Designing a minibinder against a Spiroplasma ribonuclease P protein

The target, the ribonuclease P protein component from an unclassified Spiroplasma: MQKKFRLKKNYDFQRIINGKQKIHNNSFVIYYANNSLDHCRFGISVSKKNANAVNRNRIRRQIRSMLQKVWCLKNNNKDIIILVRAPYLKKEYSKNQNLLDILLKKIIK

The starting binder, 89 residues long: VYANEQRLPDGSLSADGIVFEDRVYMAISDANGEQVSVITKPKSDRAYEATVEFTDADGRPARATLRLEPDPDDADIWSVSLTRKEYLD

Folding the sequences together gives this model.
Amino acid sequence: MQKKFRLKKNYDFQRIINGKQKIHNNSFVIYYANNSLDHCRFGISVSKKNANAVNRNRIRRQIRSMLQKVWCLKNNNKDIIILVRAPYLKKEYSKNQNLLDILLKKIIK
Amino acid sequence: VYANEQRLPDGSLSADGIVFEDRVYMAISDANGEQVSVITKPKSDRAYEATVEFTDADGRPARATLRLEPDPDDADIWSVSLTRKEYLD
Repeated sequence: MQKKFRLKKNYDFQRIINGKQKIHNNSFVIYYANNSLDHCRFGISVSKKNANAVNRNRIRRQIRSMLQKVWCLKNNNKDIIILVRAPYLKKEYSKNQNLLDILLKKIIK
Repeated sequence: VYANEQRLPDGSLSADGIVFEDRVYMAISDANGEQVSVITKPKSDRAYEATVEFTDADGRPARATLRLEPDPDDADIWSVSLTRKEYLD
């Protein structure tokens, strides 16, 4: 994922979380807010308590792969924090991809 | 970026924790999933105390005293516990 599609500052996280726009399912919690850009930005948050470093890096790569189609879309103005829930680890990639896609379609139109 | 999800003992509150760089963000939600507070603190090796006002599942106004504490071995891991709950009516 190119650096311009990443959330990088504490200000961004504070703003998005304070905005109180939250949606969730079994594998994900998503906080989101509008931005002033011409593209979406993403932060991927993985539990350090529930996953070791190898698994955390694998999960981040998997989610970046799932996001490939979304971050290429122009004229979407959302900053998105994706929190990976513990049940994610017990599901196949395709199931988690579907669960993420369902939530993102509600946010990015 | 590190996540911590917790449900507090009586099920009336839950917490989504996010650790990024030098800060901890704890988003507190009520039993209906409505966010009632965001507690933001610097990362540290010390615990914090915070209060949250909310409406419990029975529709009664309440105040929770919460303890936010880092794992003693890793300041990227945080937990939230309920130390006191009191009704305001």

The target site has a hydrophobic centre of F13, I17, Y31 and L83, with N10 and Q14 on one side and a strand carrying S45 and V46 on another. Positive side chains, including K8, K22, K48 and R85, surround it. All structures and binding outcomes here are computed, not measured. Each step makes swaps in the template, the best binder so far.

Step 1 is S29->D/Q35->K/T83->V. Binder S29 hydrogen-bonds to target K22, Q35 meets target K20 and the I17 backbone, and T83 has no steady contact. What is the expected binding outcome? Probably much diminished binding, with no reliable pose. Lysine may be unwelcome beside target K20, but its effect is not isolated.

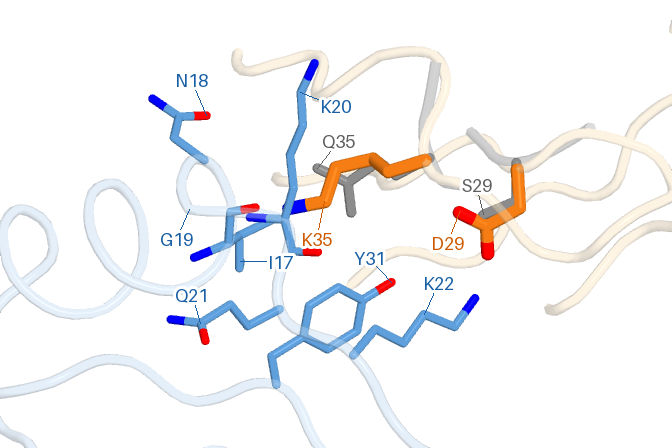
Q35->K/S29->D overlaid on the earlier pose near target K20 and K22, with old side chains gray, new ones orange and target residues blue. Here and below, any dashes link polar atoms that lie close in one sampled model; the text counts only contacts that most of the models share.

Step 2 is Y2->D/R23->H/Y25->F. Binder Y2 touches target S45, K48 and R56, R23 rests on target N10, and Y25 hydrogen-bonds to N10 while covering target F13, Q14 and I17. Does this weaken the interaction? Yes, it is predicted to, and the binder's placement becomes uncertain. Losing the Y25 hydroxyl or the Y2 ring could contribute.

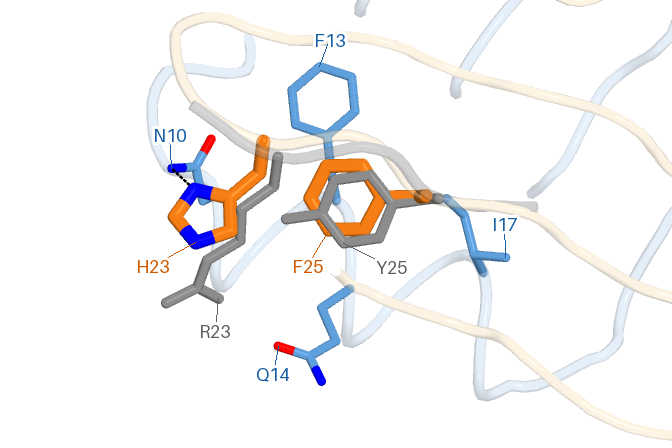
Y25->F/R23->H beside target N10, F13, Q14 and I17.

Step 3 changes binder Y25 again, along with A27, which lies against target Y31, and V38, against target I17. Will Y25->I/A27->V/V38->I let the binder engage more strongly? No, far less strongly in the prediction, which settles on no clear pose. Extra aliphatic bulk probably cannot replace tyrosine's broad ring and hydrogen bonds.

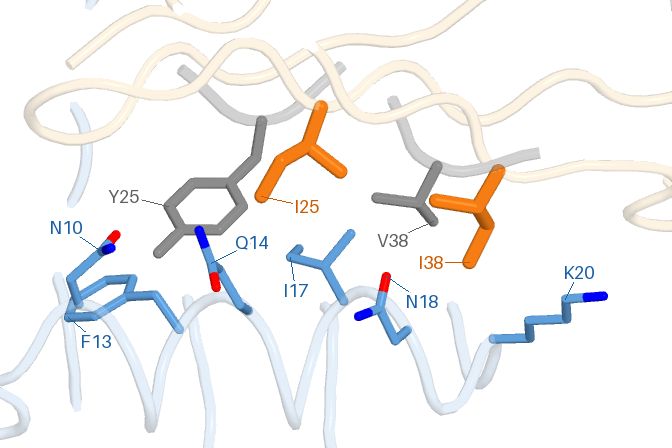
Y25->I/V38->I beside target F13, Q14 and I17.

Step 4 replaces binder I18, which touches target I17 and L83, and R23, on target N10. What does I18->Y/R23->L do to affinity? It lowers predicted affinity sharply, leaving no trustworthy contacts to inspect. Tyrosine may be too large for the space isoleucine fills.

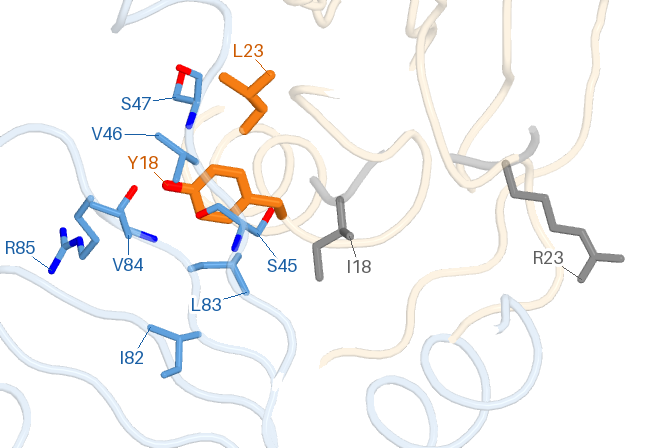
I18->Y/R23->L overlaid on the earlier pose, with target S45, V46 and L83.

Step 5 is A3->L/D16->W/F20->A. Binder A3 pairs with the target V46 backbone, D16 bonds to target K22 and Y31, and F20 covers target K8, K9, N10 and F13. Would I regret ordering it? Probably; predicted binding gets much worse and the pose is unresolved. Crowding, a lost salt bridge and a missing ring are all plausible causes.

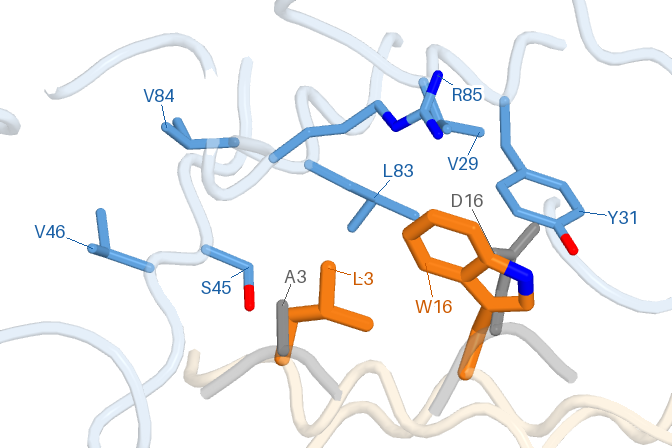
A3->L/D16->W near target Y31, V46 and L83.

Step 6 alters binder R23, next to target N10, and D76, salt-bridged to target K48. What is the expected outcome of R23->H/D76->N? Probably greatly diminished binding. No dependable pose emerges, but neutral asparagine cannot keep the salt bridge, which may be part of the cost.

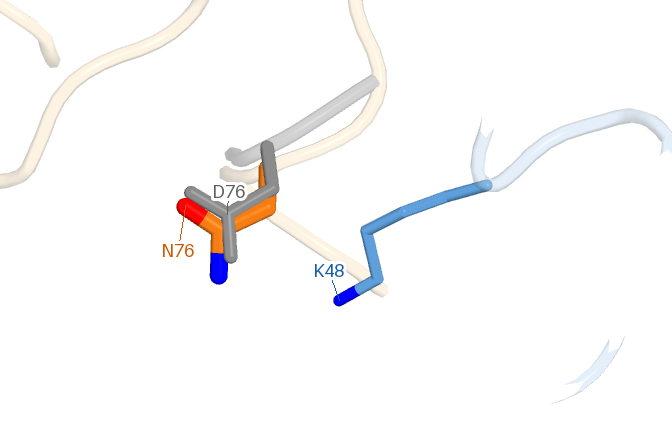
D76->N beside target K48.

Step 7 revisits binder F20, lying over target K8 to N10 and F13, and D76, paired with target K48. Does F20->W/D76->E weaken the interaction? Yes, the modelled interaction weakens and its geometry is uncertain. Both swaps keep their chemical class while growing, so size may be the problem.

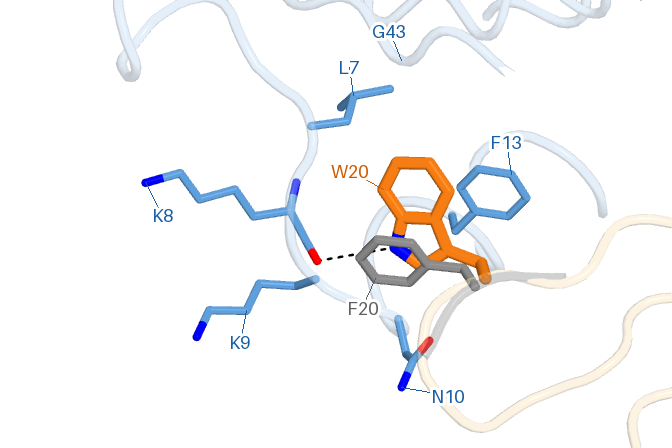
F20->W near target K8, K9, N10 and F13.

Step 8 shrinks binder F20 and R23, which both touch target N10. Will F20->S/R23->S make the binder engage more strongly? No, less strongly by prediction, with no well-defined placement. Two serines probably leave too little surface against this part of the target.

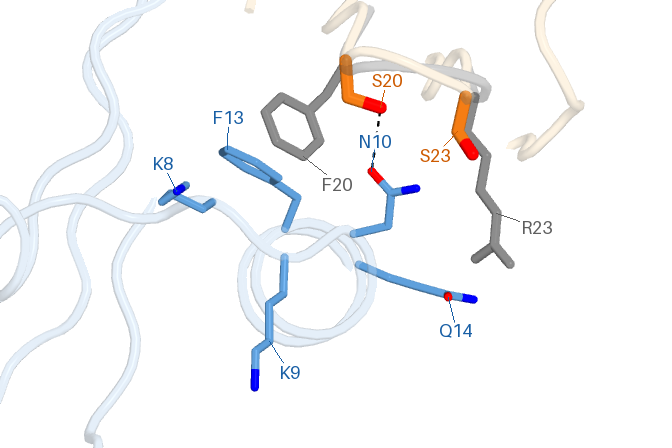
F20->S/R23->S near target K8, N10 and F13.

Step 9 is Y2->R/E5->D/D22->Q. Binder Y2 leans on target K48 and R56, E5 pairs with target R85, and D22 hydrogen-bonds to target N10. What happens to affinity? Computed affinity falls steeply, and the pose is unreliable. An arginine among positive target residues could be repelled.

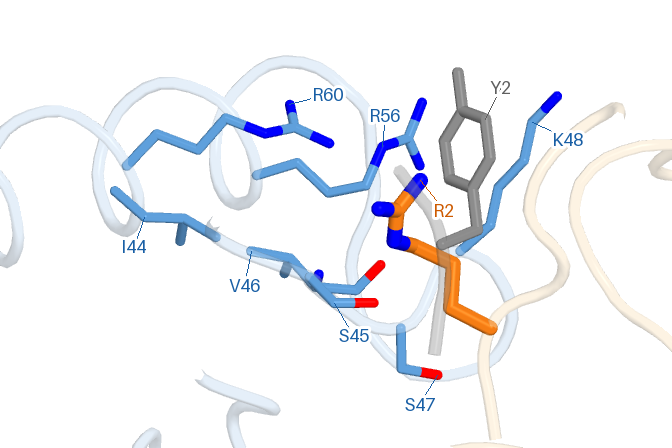
Y2->R overlaid on the earlier pose near target K48, R56 and R60.

Step 10 is V1->P/E21->Q/I77->V. Binder V1 touches target F13, S45 and R60, E21 hydrogen-bonds to target N10, and I77 rests on target K48. Is this an order I would regret? No, predicted binding improves, and this becomes the template.

P1 adds contact with target I44 and a backbone hydrogen bond to V46. Q21 keeps its bond to target N10 and gains one to the K8 backbone, plausibly because an amide can donate a hydrogen bond where a carboxylate cannot. These gains seem to outweigh the losses: V77 only grazes the target, and binder Y2 and A3 give up backbone bonds in the target's S45 to S47 stretch. No swap can be credited alone.

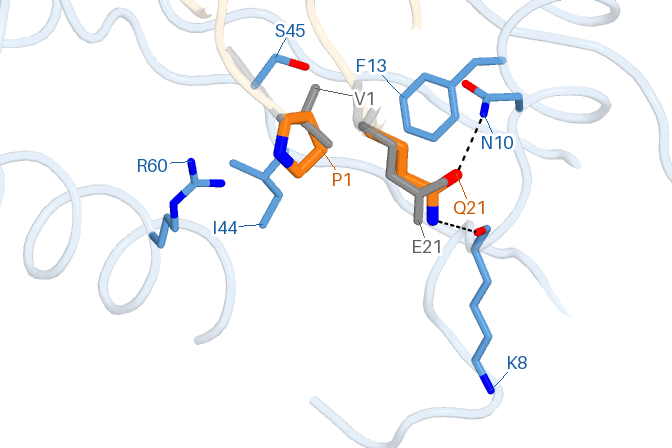
V1->P/E21->Q with target K8, N10, F13, I44 and S45.

Step 11 is F20->W/R23->Y/G33->A. Binder F20 and R23 sit against target N10, while G33 is a loop residue without a steady contact. What binding outcome is expected? Probably much weaker binding, with no convincing pose. Two bulky rings may crowd the area around N10.

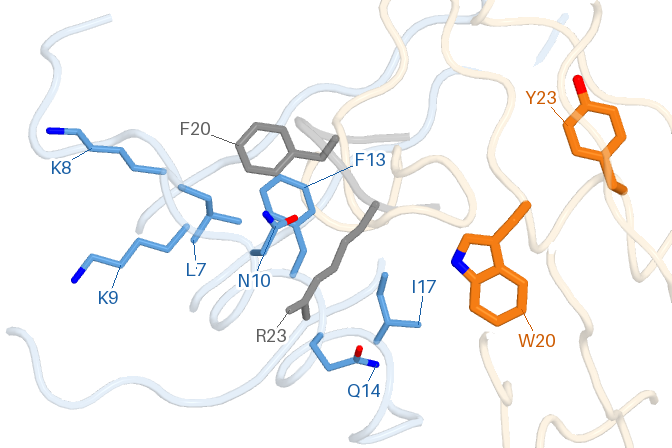
F20->W/R23->Y overlaid on the earlier pose near target K8, N10 and F13.

Step 12 is E5->K/F20->Y/D74->E. Binder E5 and D74 form salt bridges with target R85 and K48 respectively, and F20 fills the patch by target F13. Does this weaken the interaction? Yes, severely in the prediction, and the new contacts cannot be trusted. Reversing the charge opposite R85 is a likely contributor.

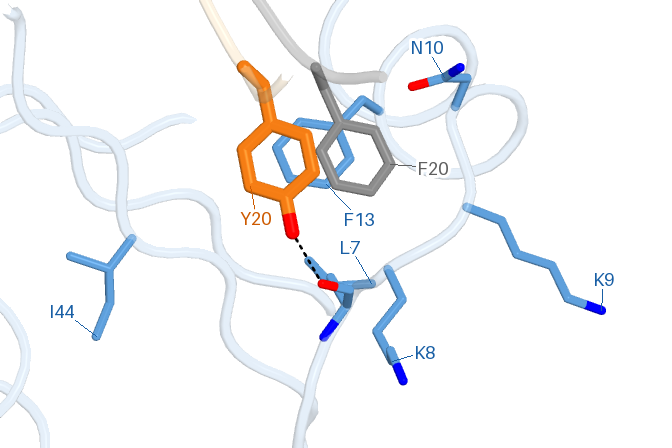
F20->Y near target K8, N10 and F13.

Step 13 is F20->H/D30->N/L82->I. Of these binder residues only F20 steadily touches the target, at K8, K9, N10 and F13. Will the binder engage more strongly? Yes, it is predicted to, and all three swaps enter the template.

H20 stays against target K8, N10 and F13, lets go of K9, and hydrogen-bonds to the K8 backbone. Binder N30 and I82 still make no steady contact. A compact polar ring may suit this spot better than the smaller and larger side chains tried earlier, though none was tested alone.

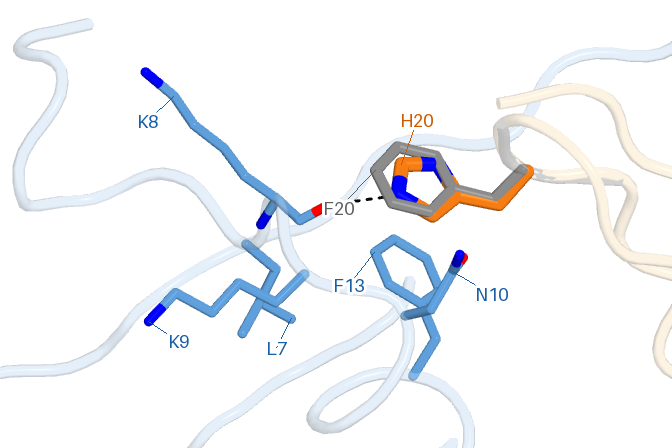
F20->H near target K8, K9, N10 and F13.

Step 14 replaces binder P1, touching target F13, I44, S45 and R60, and Y2, against target K48 and R56. What does P1->V/Y2->D do to affinity? It lowers the predicted affinity. V1 retains only target S45, and D2 makes a backbone bond to S45 but loses the ring's packing. An acid apparently does not make up for the lost surface, even among positive neighbours.

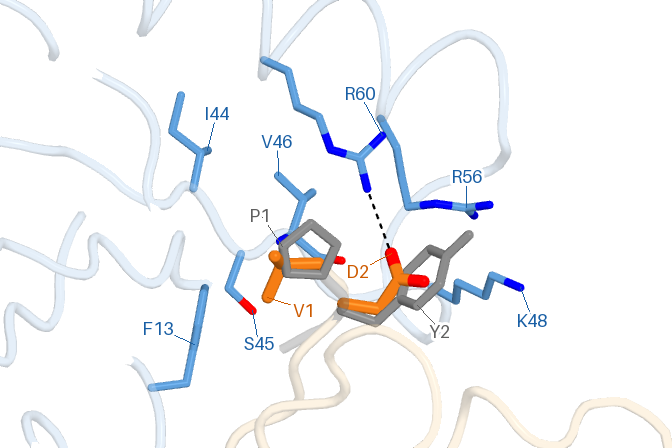
P1->V/Y2->D with target F13, S45, K48 and R56.

Step 15 is Q35->N/D74->S/V77->I. Binder Q35 reaches target K20 and the I17 backbone, D74 pairs with target K48, and V77 brushes target K48 and K49. Would I regret ordering this one? Probably; modelled binding is far worse, with no settled pose. Asparagine may fall short of the backbone, and serine cannot form a salt bridge.

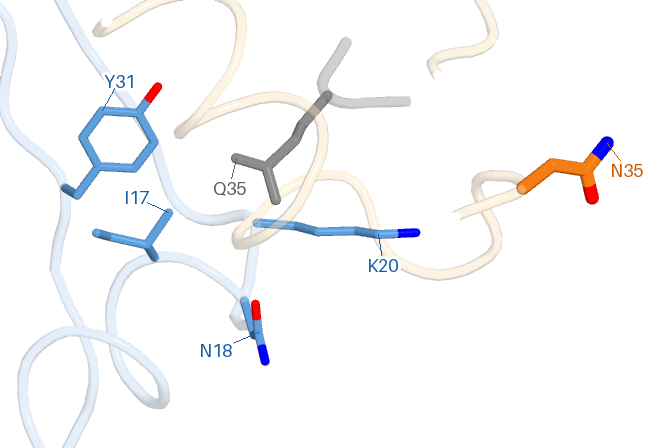
Q35->N overlaid on the earlier pose near target I17, N18 and K20.

Step 16 changes binder E5, salt-bridged to target R85, and G17, which skims target L83. What is the expected outcome of E5->D/G17->A? Probably improved binding, and both swaps are carried forward.

D5 keeps the salt bridge, while A17 has no steady contact. Binder I18 gains target Y31 but loses F13, and V77 settles against target K49, among other small shifts. The contacts do not clearly explain the gain; alanine may steady its strand better than glycine. The result also suggests that D5 alone did not cause the loss in step 9.

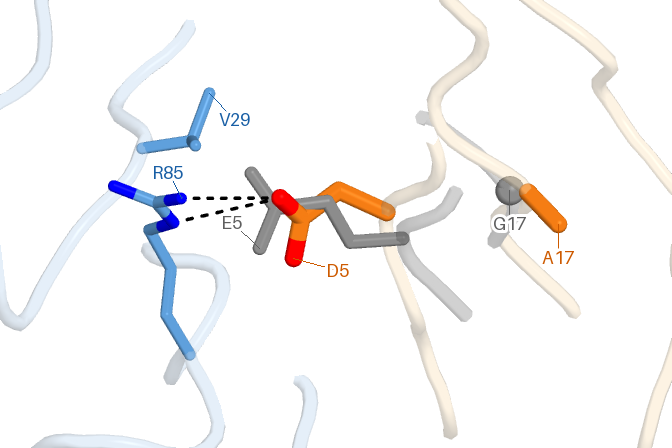
E5->D/G17->A with target V29 and R85.

Step 17 is D5->M/Q21->L/R23->Q. Binder D5 pairs with target R85, Q21 bonds to target K8 and N10, and R23 lies on N10. Does this weaken the interaction? Yes, greatly, according to the prediction. M5 and L21 hold no steady contacts, and Q23 hardly reaches N10. The hydrophobic replacements probably suffer because they cannot make the polar bonds these positions supplied.

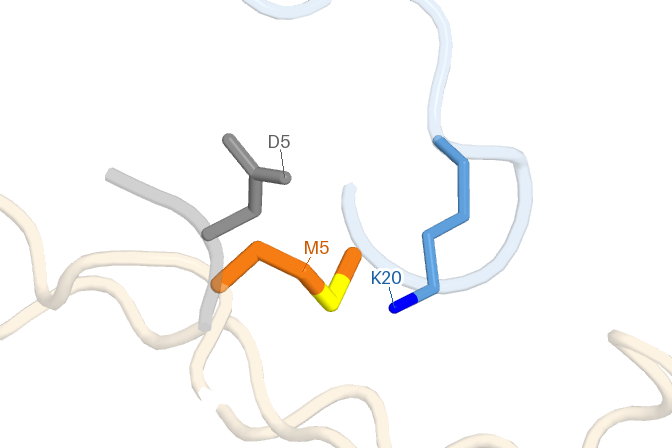
D5->M with target K20, the old binder overlaid on the new pose.

The best design comes from step 16 and is predicted to bind far better than the start. It carries V1->P/E5->D/G17->A/F20->H/E21->Q/D30->N/I77->V/L82->I.

Its sequence: PYANDQRLPDGSLSADAIVHQDRVYMAISNANGEQVSVITKPKSDRAYEATVEFTDADGRPARATLRLEPDPDDADVWSVSITRKEYLD

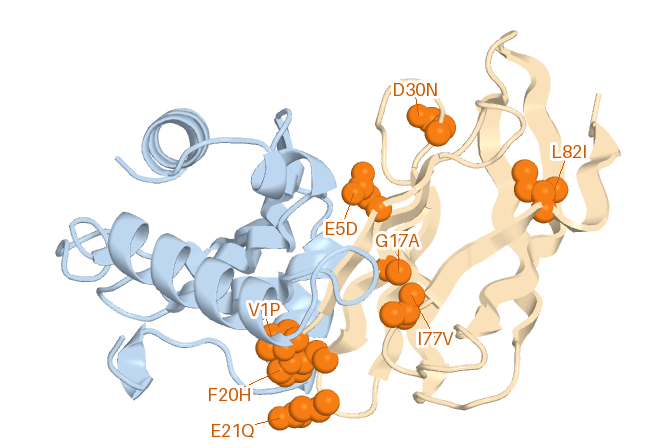
The final complex, with the target pale blue, the binder pale orange and side chains that differ from the start as orange spheres.

What does this target want from a binder? The predictions favor a close-fitting centre, with binder I18 and A27 against target Y31 and the Y25 ring over target F13 and I17. Along the target's V46 strand they favor proline at binder position 1, tyrosine at 2 and a small residue at 3. Near target K8 and N10 they favor hydrogen-bonding side chains, as in binder H20, Q21 and D22. Around the rim they favor acids: binder D5 for target R85, D16 for K22, and D74 and D76 for K48.

Because swaps always came in groups, the cautions are inferences. The predictions favor keeping binder R23 and Q35, and avoiding extra bulk at positions 18 and 20, positive charges facing the target's lysines and arginines, and hydrophobic residues in place of salt bridges or hydrogen bonds.